# Designing a minibinder for a Spironucleus Myb-like protein

The target is a Myb-like DNA-binding domain-containing protein from Spironucleus salmonicida.

Target sequence: MNAQQKEQFLSEIRQVVNVPDHQLLSALTNLPNDERYGIWTQISRRIGVSQRMTADYFHNTWSKQFFKRPHQYKNEIRELLQEALHQEGTTTAVESVMGCMAQRHGNAFHKQELRTYIKRQAGKRPEFTGLQIEGLLLALANAY

Starting binder: MSPFEITALAMLSNEQEEARLLANHEVDDPEMTEDERRDDLGEARQHIATLRGAIRFIRRKEA

Here is the predicted structure of the unmutated complex.
Amino acid sequence: MNAQQKEQFLSEIRQVVNVPDHQLLSALTNLPNDERYGIWTQISRRIGVSQRMTADYFHNTWSKQFFKRPHQYKNEIRELLQEALHQEGTTTAVESVMGCMAQRHGNAFHKQELRTYIKRQAGKRPEFTGLQIEGLLLALANAY
Amino acid sequence: MSPFEITALAMLSNEQEEARLLANHEVDDPEMTEDERRDDLGEARQHIATLRGAIRFIRRKEA
């Protein structure tokens, strides 16, 4: 969807549920499935995209704005990931950190966004993070 | 070359590459905001400075 189509999506949503912007996600999520599907059908016809593209945009792009950004928790994620990678493989470690974040923060995050962020942090070799630099400095202080 | 210097040089190389990718908008994270990028870039630059100081210290002690 282009910028104009995205703006029109927001305008259509506002007209259908008639609530303040910060309540749009909960209002749409609390609708019966058949009512929500009717909304996607209406919006897709007015925007000129498929119903699937409208639903995908809602679930995977537009809804993310209502969740916390994983970057705000980067140090917590790095610490958890460092410990998990020490004990298990990357795929298992990513899912372990996902579980810890869900336990600590509940449904604060968009799950796919969080998983993608943790995978990217794992690819950055978290053993070379600020925590590892502090460990080096401590080891130097003890050696000399 | 000591294990301390080897470790510090590896850390420095990794931070320099991260800083380069962030500075050039080459990080493979299309959803990263400019504020997040600048924060990570500043962190990487701080780590580079710390590691250079550590390497200088290690080299003086092992000279």

Every structure and binding effect described here is computed, not measured.

## The binder's two helices

Leucine in place of Ala10, isoleucine in place of Glu36 and leucine in place of Phe57: keep or toss? Toss; predicted binding is far worse. The starting binder's Glu36 forms a salt bridge with the target's Arg69 and lies against its His71, and isoleucine cannot supply that charge. The variant has no reliable pose, however, and any of the swaps could be responsible.

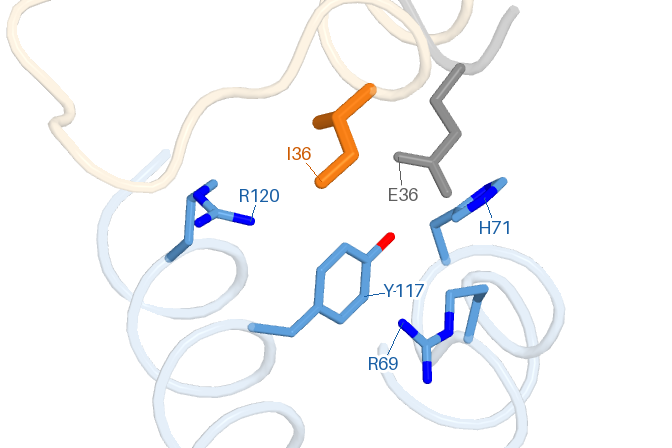
Isoleucine in place of Glu36 near the target's Arg69 and His71, with the old side chain gray, the new one orange and target residues blue. Only one of the repeated predictions is pictured each time, with dashes for its possible hydrogen bonds; the text counts only contacts that most of the models share.

Would alanine in place of Phe57 help or hurt? Hurt, by prediction. The phenylalanine ring rests on the target's Leu140 and Tyr144, whereas alanine makes no lasting contact. This hydrophobic patch seems to need a side chain large enough to reach it.

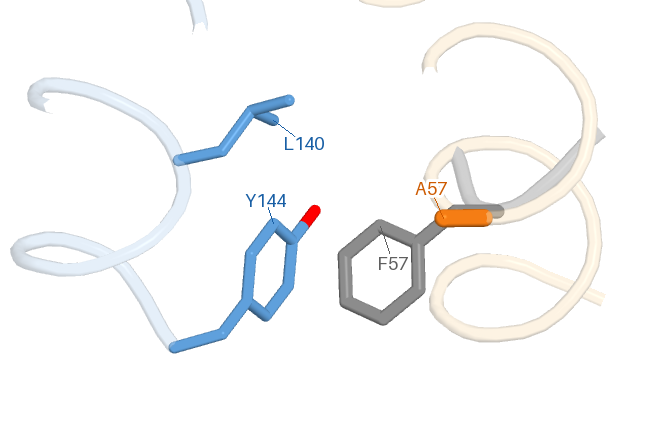
Alanine in place of Phe57, with the target's Leu140 and Tyr144.

True or false: phenylalanine in place of Asn14 strengthens binding. True; modelled binding improves, and this variant becomes the current lead. Asparagine touches only the target's Phe128, while the ring also reaches its Lys124 and Arg125. The long carbon stems of these basic residues probably make good partners for an aromatic face.

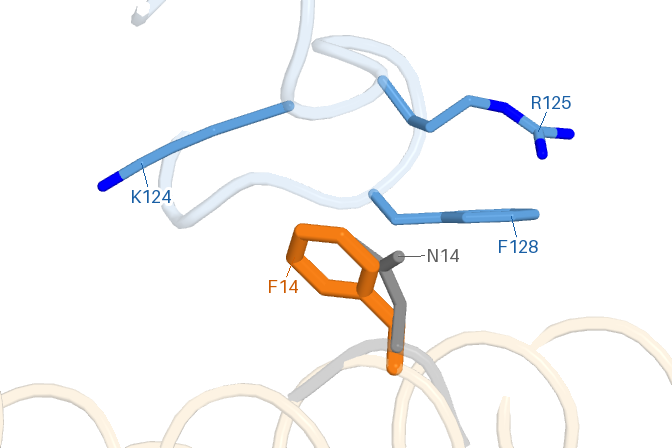
Phenylalanine in place of Asn14, with the target's Lys124, Arg125 and Phe128.

## The polar middle and the target's Phe128 loop

If we put methionine in place of Glu36, do we lose affinity? Yes, predicted affinity falls sharply. No dependable pose emerges, this time after a single swap. Methionine has similar reach but no charge, which suggests that the salt bridge to the target's Arg69 helps position the binder.

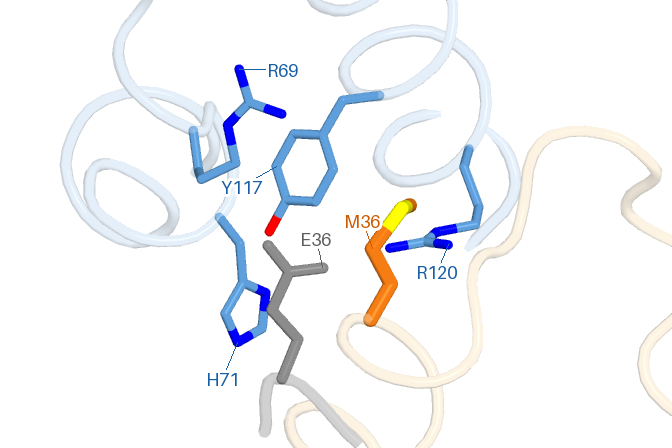
Methionine in place of Glu36, with the target's Arg69 and His71.

Arginine in place of Glu36, asparagine in place of Asp39 and arginine in place of Glu62: keep or toss? Toss; computed binding is much worse. The binding arrangement becomes uncertain. In the current lead, these acids pair with the target's Arg69, Lys74 and Tyr144, respectively. Removing negative charge and adding positive charge beside a basic surface plausibly causes repulsion.

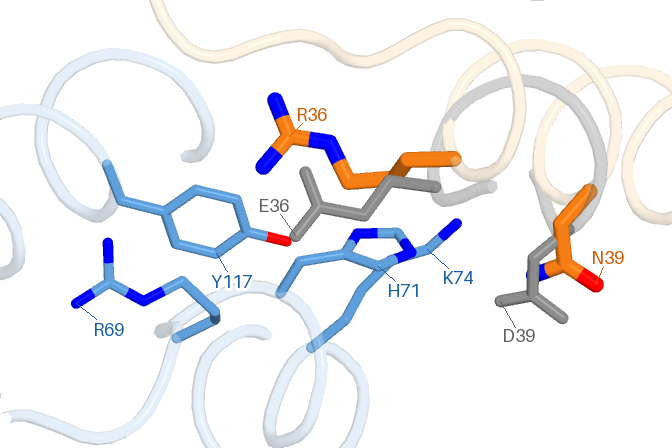
Arginine in place of Glu36 and asparagine in place of Asp39, with the target's Arg69, His71 and Lys74.

Would arginine in place of Phe14, with tryptophan in place of both Asp29 and Leu51, help or hurt? Hurt, and badly, in the model. The binder shifts, and its Arg14 meets the target's Pro126 instead of the ring's three partners. Binder Trp29 touches the target's Arg120 without the old salt bridge, while binder Trp51 leaves the target's Ile133 for Leu136 and Leu140. The added bulk may not fit the original pose, but no swap can be singled out.

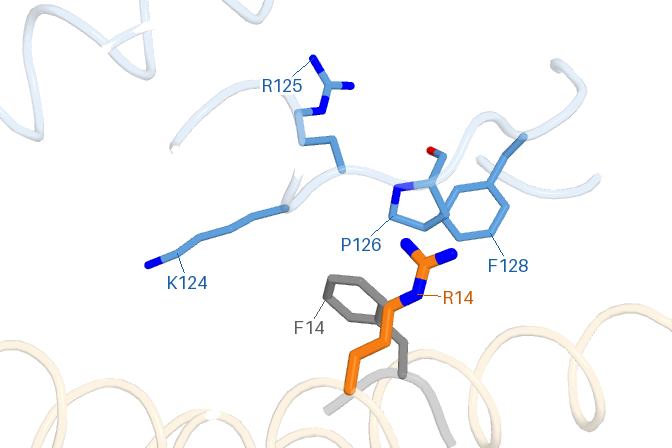
Arginine in place of Phe14, with the target's Lys124, Arg125, Pro126 and Phe128.

True or false: tyrosine in place of Phe14, glutamine in place of Glu15 and glutamate in place of Asp40 together strengthen binding. False; predicted binding gets weaker. Tyrosine loses touch with the target's Lys124, and glutamine gains a hydrogen bond to the backbone of its Phe128. The lengthened acid abandons the target's His71 and Lys74 for Gln121 and Lys124. The new polar contacts apparently do not repay the lost ones.

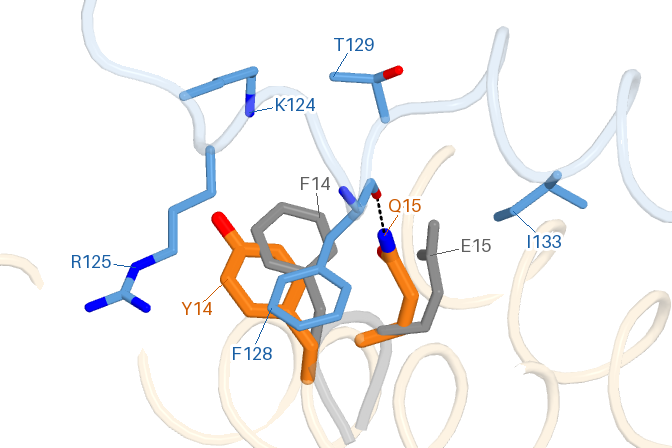
Tyrosine in place of Phe14 and glutamine in place of Glu15, with the target's Lys124, Arg125, Phe128 and Ile133.

## Around the target's Tyr144 and Phe128

If we put methionine in place of Glu62, do we lose affinity? No, affinity is expected to hold about steady, and the current lead stays. A hydrogen bond to the target's Tyr144 gives way to nonpolar contact with the same residue. Tyrosine offers both a hydroxyl and a ring, so either partner may serve.

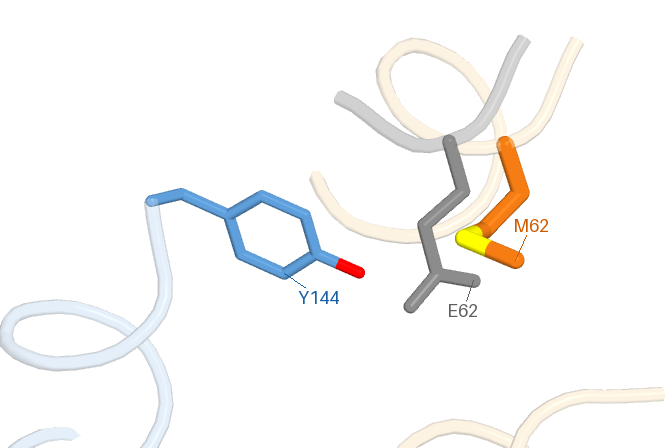
Methionine in place of Glu62, with the target's Tyr144.

Tyrosine in place of Phe14, on its own: keep or toss? Either; predicted binding barely changes, so phenylalanine stays. Tyrosine retains the target's Arg125 and Phe128 while losing its Lys124. Either ring seems adequate, so the earlier decline with this swap probably involves its companions at binder positions 15 and 40.

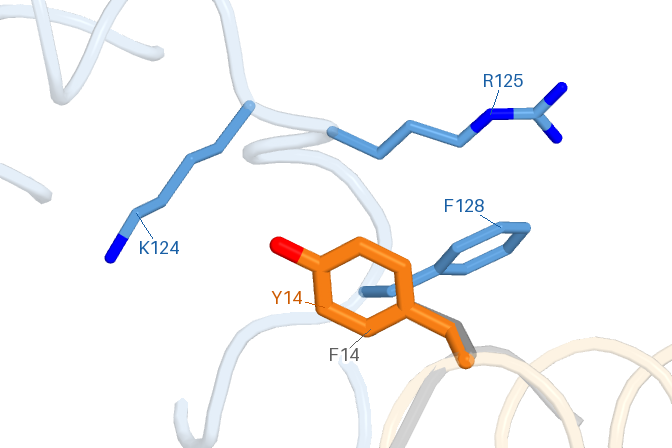
Tyrosine in place of Phe14, with the target's Lys124, Arg125 and Phe128.

Would aspartate in place of Glu15, threonine in place of Ile58 and methionine in place of Glu62 help or hurt? Hurt, the computation says. None of the new side chains holds on to the target. Binder Glu15 only grazes it to begin with, and the methionine is harmless alone. That leaves the smaller, more polar threonine as a likely suspect, since it gives up isoleucine's contact with the target's Leu140.

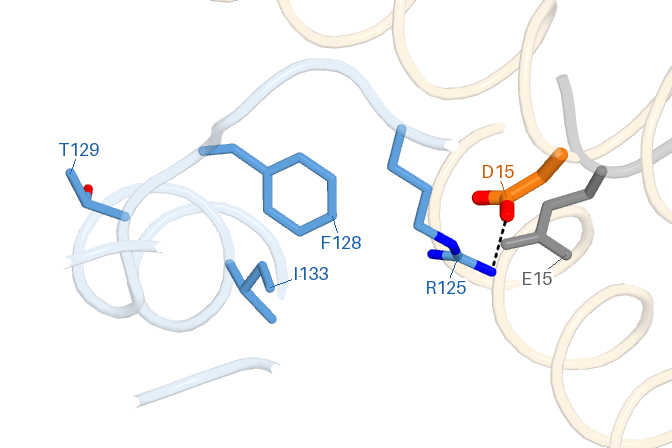
Aspartate in place of Glu15, with the target's Phe128, Thr129 and Ile133.

True or false: isoleucine in place of Lys61 strengthens binding. False; modelled binding is essentially unchanged, and the current lead stands. Both side chains lean on the target's Tyr144, suggesting that lysine contributes its carbon stem more than its charge. The binder's Thr50 and Phe57 lose contact with the target's Leu137 and Tyr144, respectively, at no evident net cost.

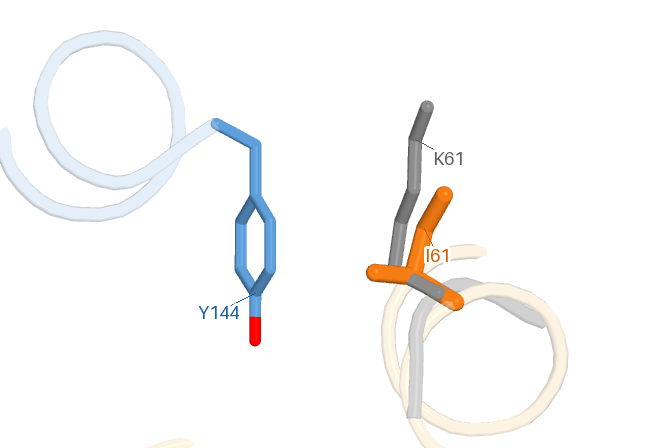
Isoleucine in place of Lys61, with the target's Tyr144.

## The binder's connecting loop and helical faces

If we put leucine in place of Thr33, proline in place of Glu36 and valine in place of Ile58, do we lose affinity? Yes, a great deal of predicted affinity. The variant finds no convincing pose. Proline removes the charge facing the target's Arg69 and may distort the binder's second helix, though the other swaps could contribute.

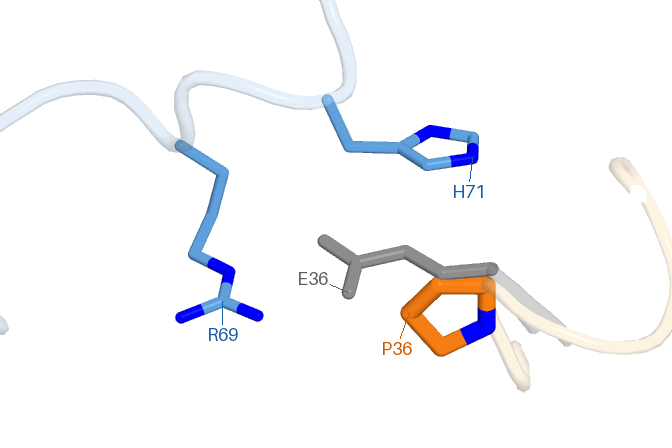
Proline in place of Glu36, with the variant laid onto the earlier design's pose beside the target's Arg69 and His71.

Aspartate in place of Glu36: keep or toss? Toss; computed binding worsens. Aspartate does preserve the pose and the salt bridge to the target's Arg69, and it adds a hydrogen bond to its His71. However, the binder's Glu31 loses a backbone hydrogen bond with that same arginine. Charge seems to secure the pose, while glutamate's extra carbon may give better spacing.

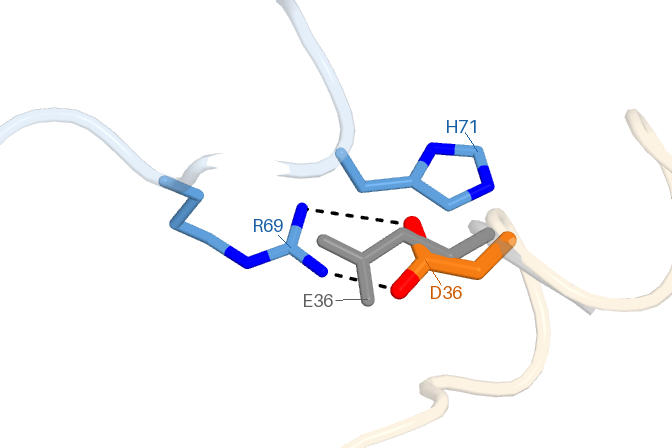
Aspartate in place of Glu36, with the target's Arg69 and His71.

Would tyrosine in place of Met32 help or hurt? Hurt considerably, by prediction. Methionine only brushes the target's Arg69, whereas tyrosine settles against its Arg120. That arginine loses a backbone hydrogen bond with binder Asp28 and packing with binder Asp29, and now pairs with binder Glu36. The bulky ring appears to disrupt the loop's polar network.

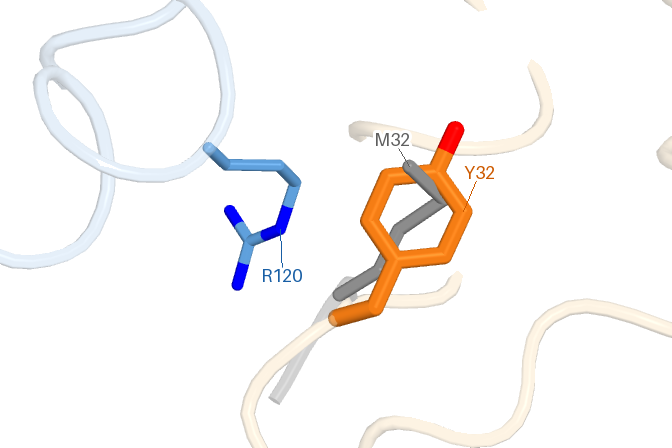
Tyrosine in place of Met32, with the old binder laid onto the new pose beside the target's Arg120.

True or false: leucine in place of Phe4, glutamine in place of Glu31 and leucine in place of Ala54 together strengthen binding. False; predicted binding is far weaker. Of the ring's four target partners, Ala139, Leu140, Ala143 and Tyr144, binder Leu4 keeps only Leu140. Glutamine avoids a like-charge approach to the target's Glu113 but forfeits the salt bridge to its Lys64. Binder Leu54 reaches the target's Leu137, perhaps displacing binder Thr50. The blame cannot be divided among them.

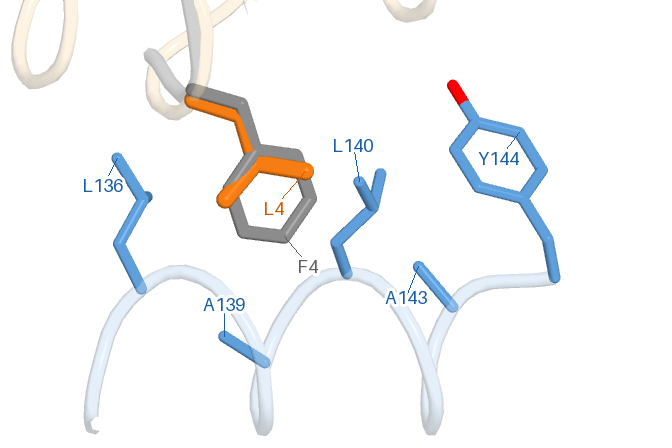
Leucine in place of Phe4, with the target's Ala139, Leu140, Ala143 and Tyr144.

If we put leucine in place of Asp28, glutamine in place of Glu36 and phenylalanine in place of Leu51, do we lose affinity? Yes, modelled affinity drops steeply. No trustworthy pose remains. Glutamine has glutamate's shape without its charge, fitting the pattern at this position. The other swaps, facing the target's Arg120 and Ile133, may also play a part.

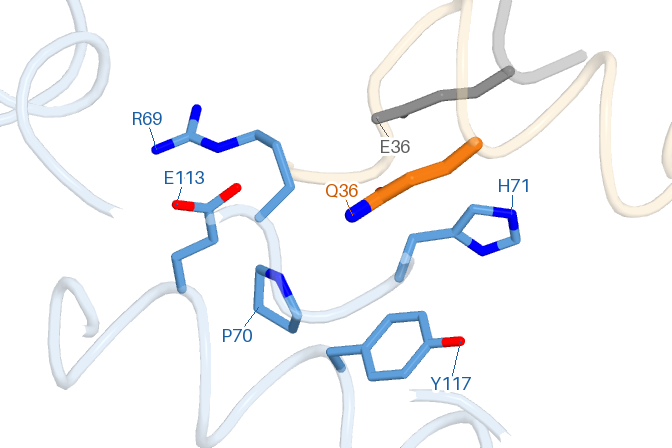
Glutamine in place of Glu36, with the target's Arg69, His71 and Tyr117.

Histidine in place of Phe4, proline in place of Ala10 and phenylalanine in place of Glu15: keep or toss? Keep; predicted binding improves, and this variant becomes the current lead. Histidine retains only the target's Ala139 and Leu140, and proline touches its Phe128 as alanine does in the previous lead. The new phenylalanine sits against the target's Phe128 and Ile133, which glutamate scarcely reaches. That hydrophobic contact is a plausible source of the gain, although no variant isolates it. Salt bridges from binder Glu18 and Asp39 disappear along the way.

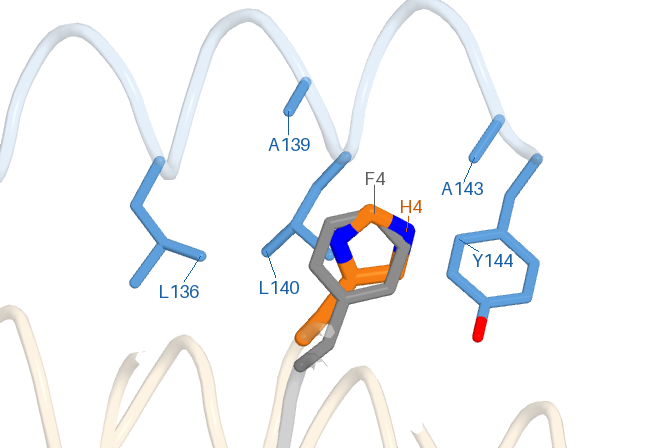
Histidine in place of Phe4, with the target's Ala139, Leu140, Ala143 and Tyr144.

## What this target wants

The best design carries His4, Pro10, Phe14 and Phe15, and is predicted to bind far better than the starting binder.

Final binder: MSPHEITALPMLSFFQEEARLLANHEVDDPEMTEDERRDDLGEARQHIATLRGAIRFIRRKEA

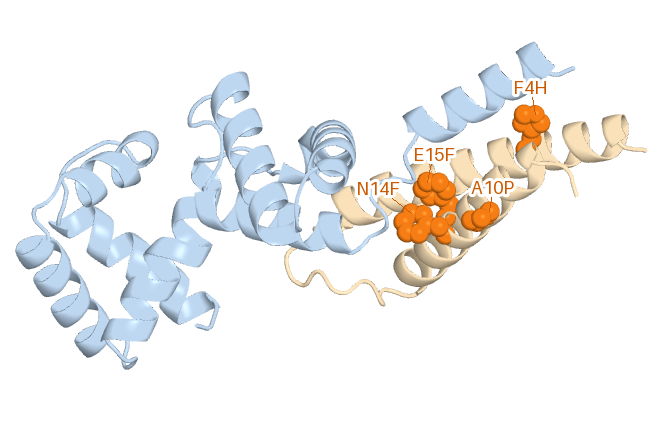
The whole final complex, with the target pale blue, the binder pale orange and side chains that differ from the start as orange spheres.

The predictions favor acids facing the target's basic surface. Above all, they favor glutamate at binder position 36, opposite the target's Arg69 and His71. Around it, binder Asp29, Glu31, Asp40 and Glu43 pair with the target's Arg120, Lys64 and Lys74, though none is tested alone.

On the hydrophobic side, they favor an aromatic ring at binder position 14, and possibly 15, against the target's Phe128. Binder Phe57, probably helped by Ile58, covers the target's Leu140, while binder positions 61 and 62 tolerate nonpolar replacements.

They argue against removing the charge at binder position 36 or shortening its side chain, cutting position 57 down to alanine, and crowding the loop with a ring at position 32.